The target is a competence protein from Bacillaceae.

Target sequence: MNLKKVTKYIVNPKTCIIYPHFDEYGNHYSIVNETDRRLIVEMSPINIIELSLLKHASSFKGAKEGARYILGNTSMNPLMINDKLGLYAIPTMSPANIECVWFMLEQYVNRIPMGKDNLHVLFKNGFTANLNISIKRFDDKLQKAFRLKKHMDDIIKSPMEYSAENEYSIVIDPNNNGYVIRENN

Starting minibinder sequence: SSVDTPEFLSALDDAIQGGDKEIQGMTREELEEFLRENLPDLTPEQLSRYLNFLWLAIEIARQ

All structures and effects on binding described here are computed estimates, and none has been tested by experiment.

## Variant 1: D13A

Asp13, in helix 1 of the binder, only grazes the target's Asn110. Shortening it to alanine gives stronger predicted binding, and D13A becomes part of the working design.

Ala13 rests against Asn110, while the binder's Ser10 gains a backbone hydrogen bond with target Val109 and its Pro6 meets target Lys124. Some contacts go, including the salt bridge from binder Asp4 to Lys124. A small, uncharged side chain probably lets the helix settle closer to the target strand.

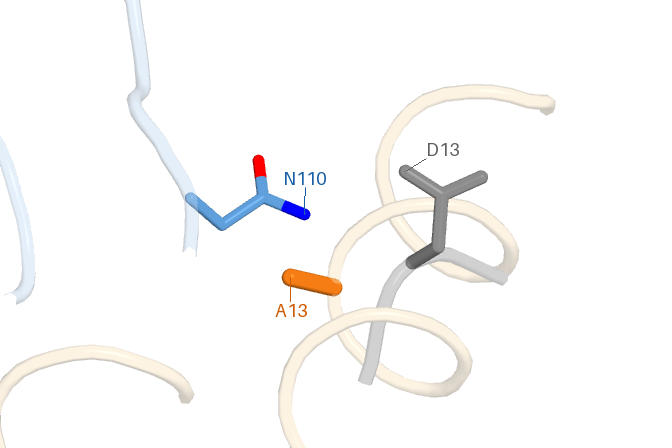
D13A beside target Asn110, with the old side chain in gray, the new one in orange and the target in blue. These views use one predicted model apiece and draw its polar contacts as dashes; a bond that most other predictions lack is treated as absent in the text.

## Variant 2: Q17L and F53K

In binder helix 1, Gln17 hydrogen-bonds to the target's Asn110 and Arg111 and touches Ile112. In helix 4, Phe53 lies across those residues as well as target His120 and Leu122.

With leucine and lysine in their places, the model finds binding much less likely and cannot place the binder reliably. Leucine has no side-chain hydrogen-bonding groups, and lysine brings a charge to a partly nonpolar surface. Either could be responsible.

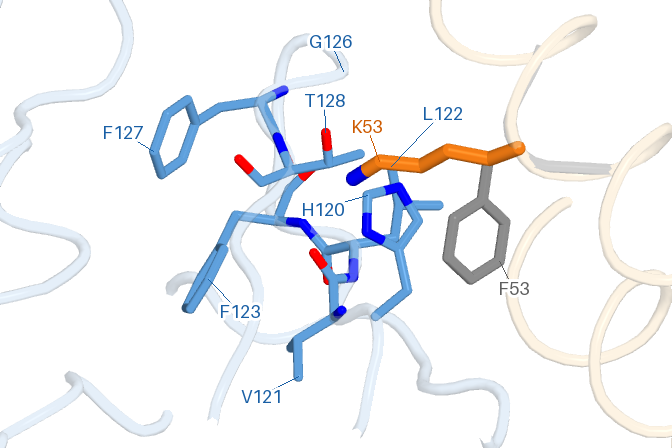
F53K laid onto the earlier pose, near target His120, Leu122 and Thr128.

## Variant 3: A13P

Binder Ala13, which sits against target Asn110, becomes proline. Predicted binding is far weaker, and no dependable complex emerges.

Proline lacks the backbone NH that a residue needs in the middle of a helix. It likely distorts helix 1 between Ser10 and Gln17, both of which hydrogen-bond to the target.

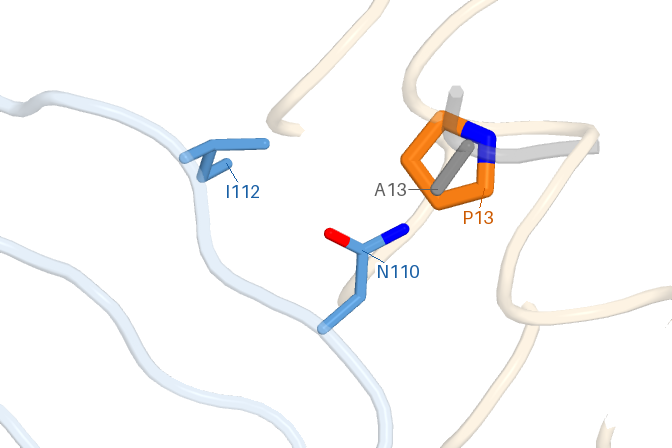
A13P near target Asn110 and Ile112.

## Variant 4: R49M and L56Q

Both mutations fall in binder helix 4. Arg49 hydrogen-bonds to the backbone of target Asn125 and leans on Gly126, while Leu56 contacts target Ile112, Met114 and His120.

This variant is much less likely to bind, by the model. Neither new residue keeps a consistent hold, the binder shifts, and hydrogen bonds from its Gln17, Gln46 and Tyr50 are lost. The pair removes a hydrogen-bond donor from a polar site and puts a polar group at a largely hydrophobic one, so both may contribute.

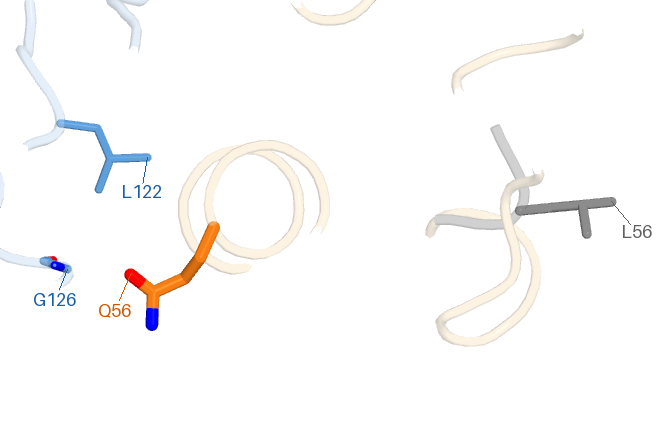
L56Q with the old binder laid onto the new pose, showing target Leu122 and Gly126.

## Variant 5: R49K and L56R

Here binder Arg49, the partner of the target's Asn125 backbone, becomes lysine, and Leu56, beside target Ile112, Met114 and His120, becomes arginine. Predicted binding weakens, though less severely than in variant 4.

Lys49 still touches target Gly126 but misses the hydrogen bond, suggesting that positive charge alone does not replace arginine's reach and geometry. Arg56 keeps Ile112 and Met114, perhaps through its nonpolar stem, but loses His120. The working design retains Arg49 and Leu56.

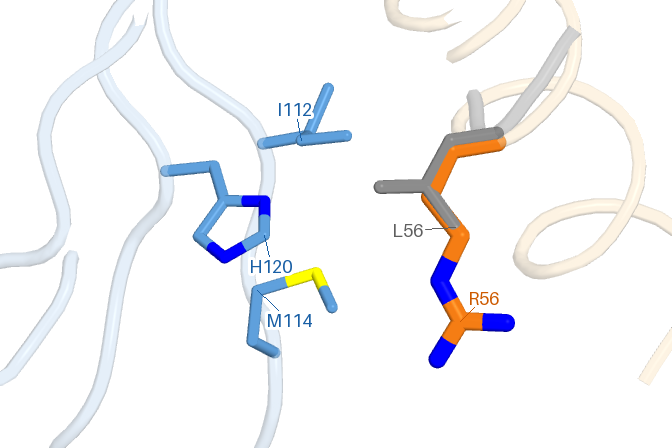
L56R beside target Ile112, Met114 and His120.

## Variant 6: Y50R and F53Y

Binder Tyr50, in helix 4, lies against target Leu122 and hydrogen-bonds to the backbone of Asn125 and Gly126. Nearby, Phe53 covers the target surface around Ile112 and Leu122.

Changing them to arginine and tyrosine makes binding far less likely in the model, which leaves the binder's position uncertain. Arginine may be a poor substitute for a ring against Leu122, and the added hydroxyl at 53 may lack room or a partner.

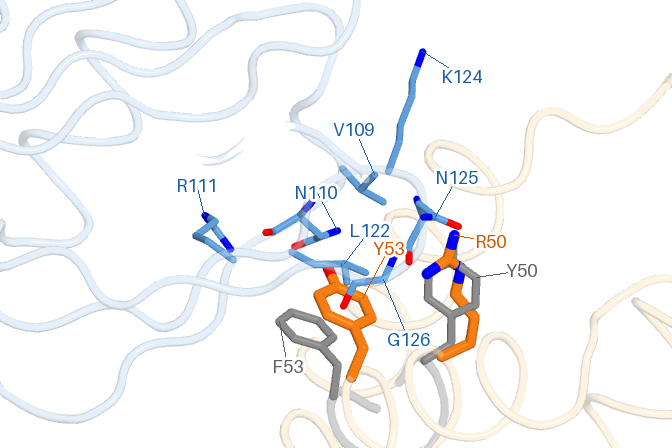
Y50R and F53Y laid onto the earlier pose, with target Asn110, Arg111, Leu122 and Lys124 to Gly126.

## Variant 7: L9M and Q17L

In binder helix 1, Leu9 just brushes target Val109, and Gln17 hydrogen-bonds to target Asn110 and Arg111. With methionine at 9 and leucine at 17, predicted binding drops sharply.

Met9 gets no better hold on Val109. Leu17 only skims target Arg111 and Ile112, and the glutamine's hydrogen bonds are gone. Their loss is the likelier cause, although Q17L is not tried alone.

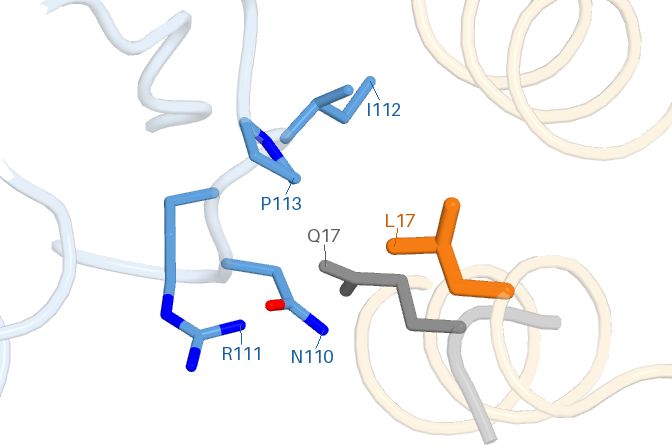
Q17L alongside target Asn110, Arg111, Ile112 and Pro113.

## Variant 8: Q46E

Gln46, in binder helix 4, hydrogen-bonds to Asn125 in a target loop. Swapping it for the similarly shaped glutamate makes predicted binding much weaker.

Glu46 makes no lasting contact, and binder Tyr50 loses its hydrogen bond to the backbone of target Gly126. Glutamate cannot donate a hydrogen bond as glutamine can, and its negative charge may be costly to draw out of water beside this loop.

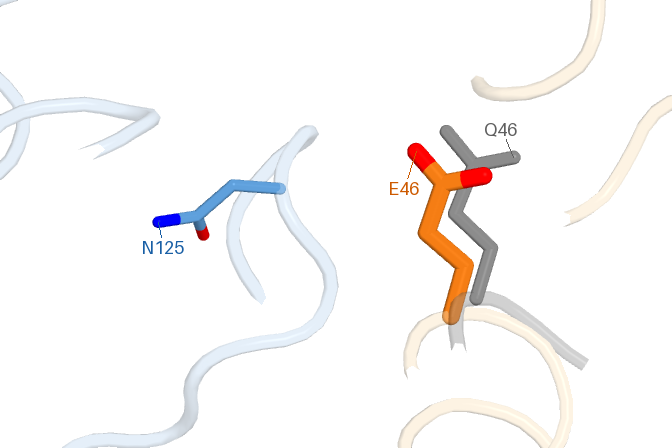
Q46E near target Asn125.

## Variant 9: Q17F and Y50F

Two binder residues become phenylalanine: Gln17, which hydrogen-bonds to target Asn110 and Arg111, and Tyr50, which bonds to the backbone of target Asn125 and Gly126.

The model rates binding as much less likely and finds no trustworthy arrangement for the pair of proteins. Neither new side chain can form those hydrogen bonds, so both helices probably lose an anchor at once. The ring at 17 may also be too bulky.

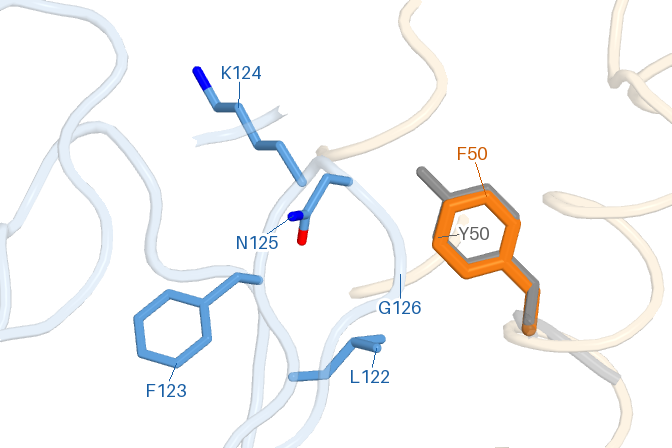
Y50F with target Leu122, Phe123, Lys124, Asn125 and Gly126.

## Variant 10: Q17R and R49Y

Arginine replaces binder Gln17, the partner of target Asn110 and Arg111, and tyrosine replaces Arg49, which reaches the target's Asn125 backbone.

Predicted binding is far weaker, with no reliable pose to inspect. Arginine at 17 cannot accept hydrogen bonds as the amide can, and it would bring a positive charge near Arg111. A rigid tyrosine at 49 may be unable to follow arginine's path to the loop.

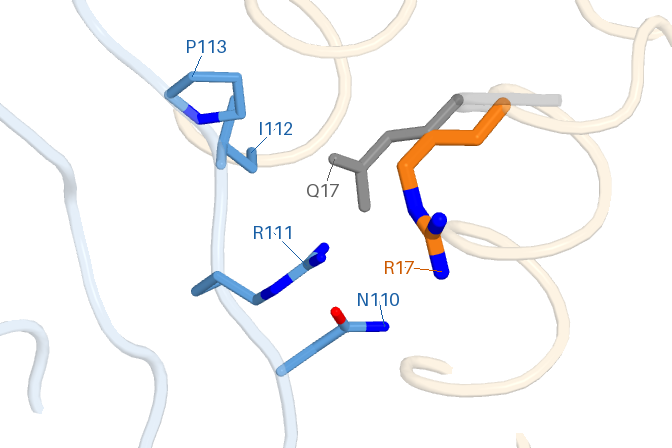
Q17R near target Asn110, Arg111, Ile112 and Pro113.

## Variant 11: L9I and Q46L

Binder Leu9, in marginal contact with target Val109, becomes isoleucine. Gln46, hydrogen-bonded to target Asn125, becomes leucine. By the model this variant is more likely to bind, and both mutations join D13A in the working design.

Ile9 now sits against Val109 and Leu46 against Asn125. Binder Tyr50 trades its backbone hydrogen bonds with target Asn125 and Gly126 for a bond to Lys124, and Phe53 extends to target Thr128. Closer nonpolar contact plausibly explains the gain, though it cannot be assigned to either mutation. The hydrogen bond at 46 appears dispensable, which points to charge as the trouble with Q46E.

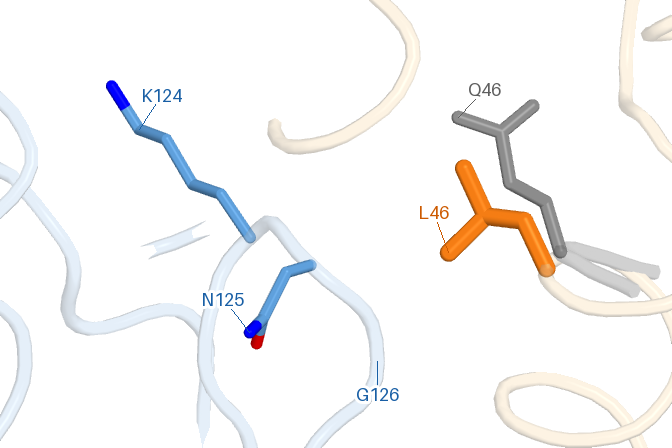
Q46L beside target Lys124, Asn125 and Gly126.

## Variant 12: I9Y and Y50Q

Binder Ile9 contacts target Val109, while Tyr50 rests on target Leu122 and Gly126 and bonds to the Lys124 backbone. With tyrosine at 9 and glutamine at 50, the predicted chance of binding falls steeply, and the model cannot settle on a complex.

A large ring may crowd Val109. Glutamine can still form hydrogen bonds, but it lacks the broad face that Tyr50 presents to Leu122.

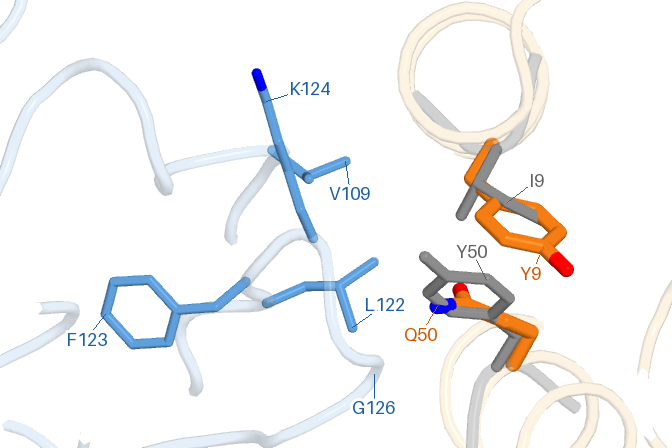
I9Y and Y50Q with target Val109, Leu122, Lys124 and Gly126.

## Variant 13: Y50Q and F53Y

Binder Tyr50 and Phe53 both contact target Leu122, with Tyr50 also reaching the Lys124 loop and Phe53 spanning from Asn110 to Thr128. They become glutamine and tyrosine.

Predicted binding is much weaker, and the binder has no well-defined position. Removing one ring and making the other more polar probably disrupts their shared cover of Leu122. Each mutation has appeared in an earlier unfavorable pair, but neither is isolated.

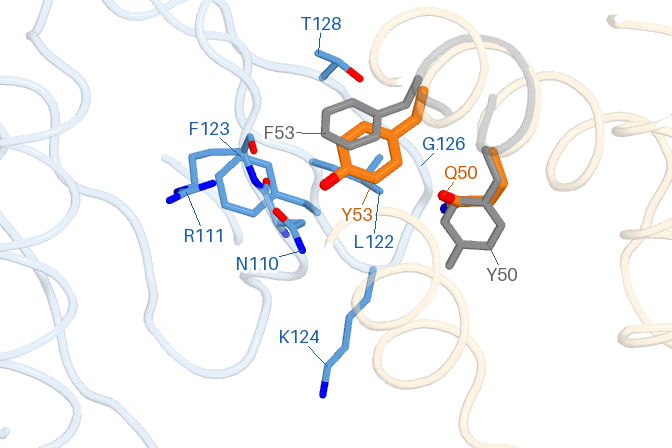
Y50Q and F53Y laid onto the earlier pose, near target Asn110, Leu122, Lys124 and Thr128.

## Variant 14: R49K and Y50F

Binder Arg49 and Tyr50 hydrogen-bond to the target backbone at Asn125 and Lys124, respectively. The conservative changes to lysine and phenylalanine leave the design less likely to bind, according to the model.

Both residues still touch target Gly126, and Phe50 keeps Leu122, but the hydrogen bonds disappear. The ring seems enough to preserve packing, while the original polar tips add grip on the loop. Because a complex is still modeled with Phe50, Q17F may have been the more disruptive mutation in variant 9.

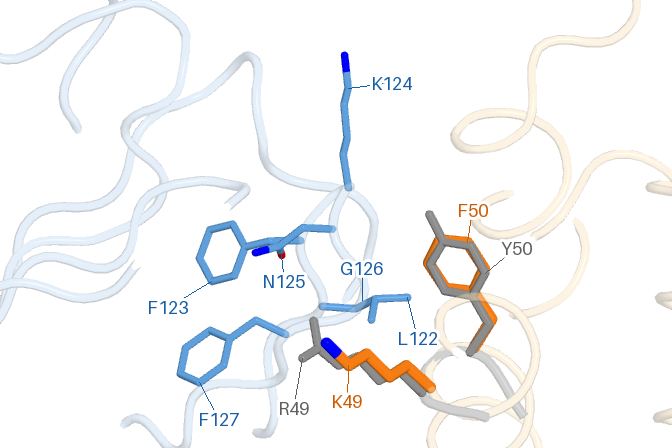
R49K and Y50F along the target segment from Leu122 to Phe127.

## Variant 15: I9V and F53W

Binder Ile9, against target Val109, shrinks to valine. Phe53, surrounded by target residues including Ile112, His120 and Leu122, grows to tryptophan.

Binding becomes far less likely in the model, which offers no credible placement. The larger ring may not fit where phenylalanine does, and valine may fall short of Val109. Their separate effects are unknown.

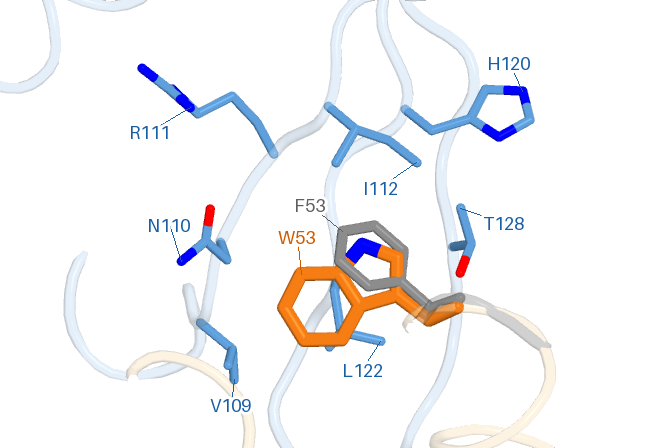
F53W laid onto the earlier pose, among target Asn110, Ile112, His120, Leu122 and Thr128.

## Variant 16: F53V and I60R

Valine replaces binder Phe53, with its broad contact across the target strands. Arginine replaces Ile60, which lightly touches target Ile112, Pro113 and Met114 from the end of helix 4.

The result is a large loss of predicted binding. Val53 reaches only target Leu122 and Thr128, and binder Gln17 and Leu56 both lose Ile112. Arg60 gains a hydrogen bond to the Met114 backbone, but this apparently cannot make up for the surface left uncovered.

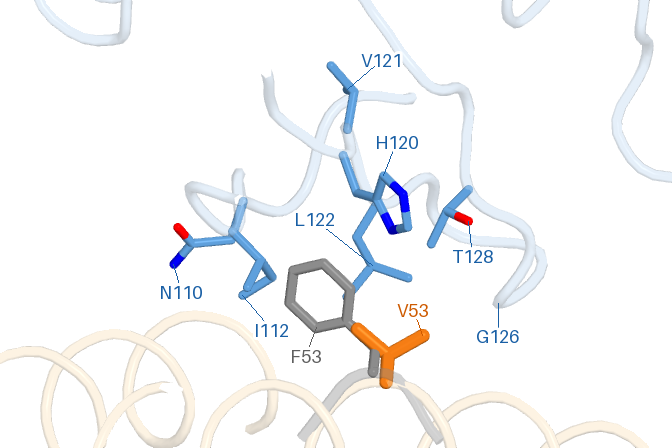
F53V with target Asn110, Ile112, His120, Leu122 and Thr128.

## Variant 17: E59Q

Glu59, in binder helix 4, has no persistent contact with the target. Changing it to glutamine leaves predicted binding essentially unchanged.

Gln59 also stays clear of the target, so the charge here seems to matter little. The working design keeps Glu59.

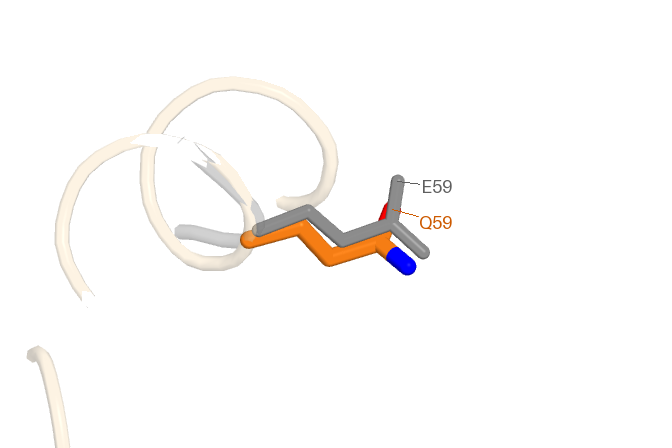
E59Q, with no target residue close enough to be drawn.

## Variant 18: T5P and I60V

Thr5, at the start of binder helix 1, does not consistently touch the target, and Ile60 only grazes target Ile112, Pro113 and Met114. With proline at 5 and valine at 60, predicted binding strengthens, and both mutations are kept.

Val60 nestles against Ile112 and Met114, although binder Gln17 loses contact with Ile112 and Phe53 with target His120. The shorter side chain may fit more closely. Pro5 stays away from the target, so contacts reveal no role for it, but proline suits the first turn of a helix much better than the middle. Either mutation could account for the gain.

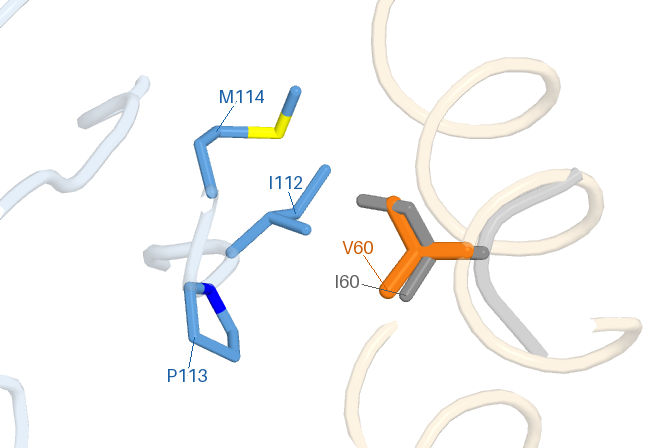
I60V beside target Ile112, Pro113 and Met114.

## The final design and what the target favors

Variant 18 is the best design overall, carrying T5P, L9I, D13A, Q46L and I60V. Its interface is modeled with confidence, and its predicted binding is much stronger than that of the starting design.

Final sequence: SSVDPPEFISALADAIQGGDKEIQGMTREELEEFLRENLPDLTPELLSRYLNFLWLAIEVARQ

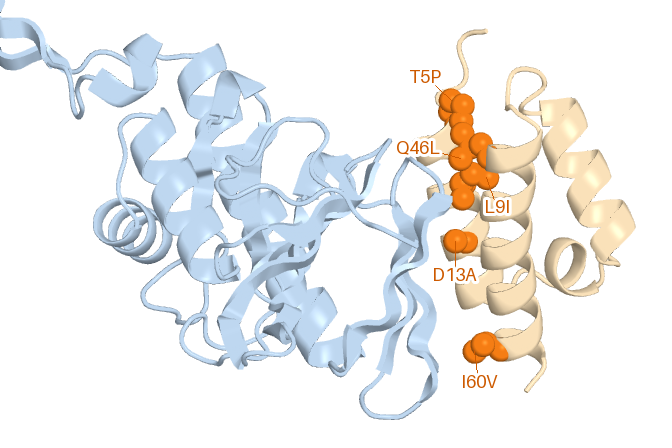
The whole final complex, with the target in pale blue, the binder in pale orange and side chains that differ from the start as orange spheres.

The predictions favor a binder that covers the target's strands with closely fitted nonpolar side chains and secures the edges with hydrogen bonds. At the center, binder Phe53 spans target Asn110, Arg111, Ile112, Leu122 and Thr128. Every variant that replaces it fares much worse, though always with a second mutation present. Binder Leu56, Ala57 and Val60 extend the cover over target Ile112, with Leu56 and Val60 also reaching Met114.

Along the target strand from Val109 to Arg111, the model favors isoleucine at binder position 9, a small alanine at 13, and hydrogen bonds from Ser10, Asp14 and Gln17. At the target's Lys124 to Gly126 turn, it favors an uncharged residue at binder position 46, with Arg49 and Tyr50 bonding to the backbone.

The predictions argue against proline in the middle of helix 1 and negative charge at 46. Less directly, since these mutations come in pairs, they also argue against polar residues at 56, a different size or polarity at 53, and giving up the hydrogen bonds of Gln17, Arg49 or Tyr50.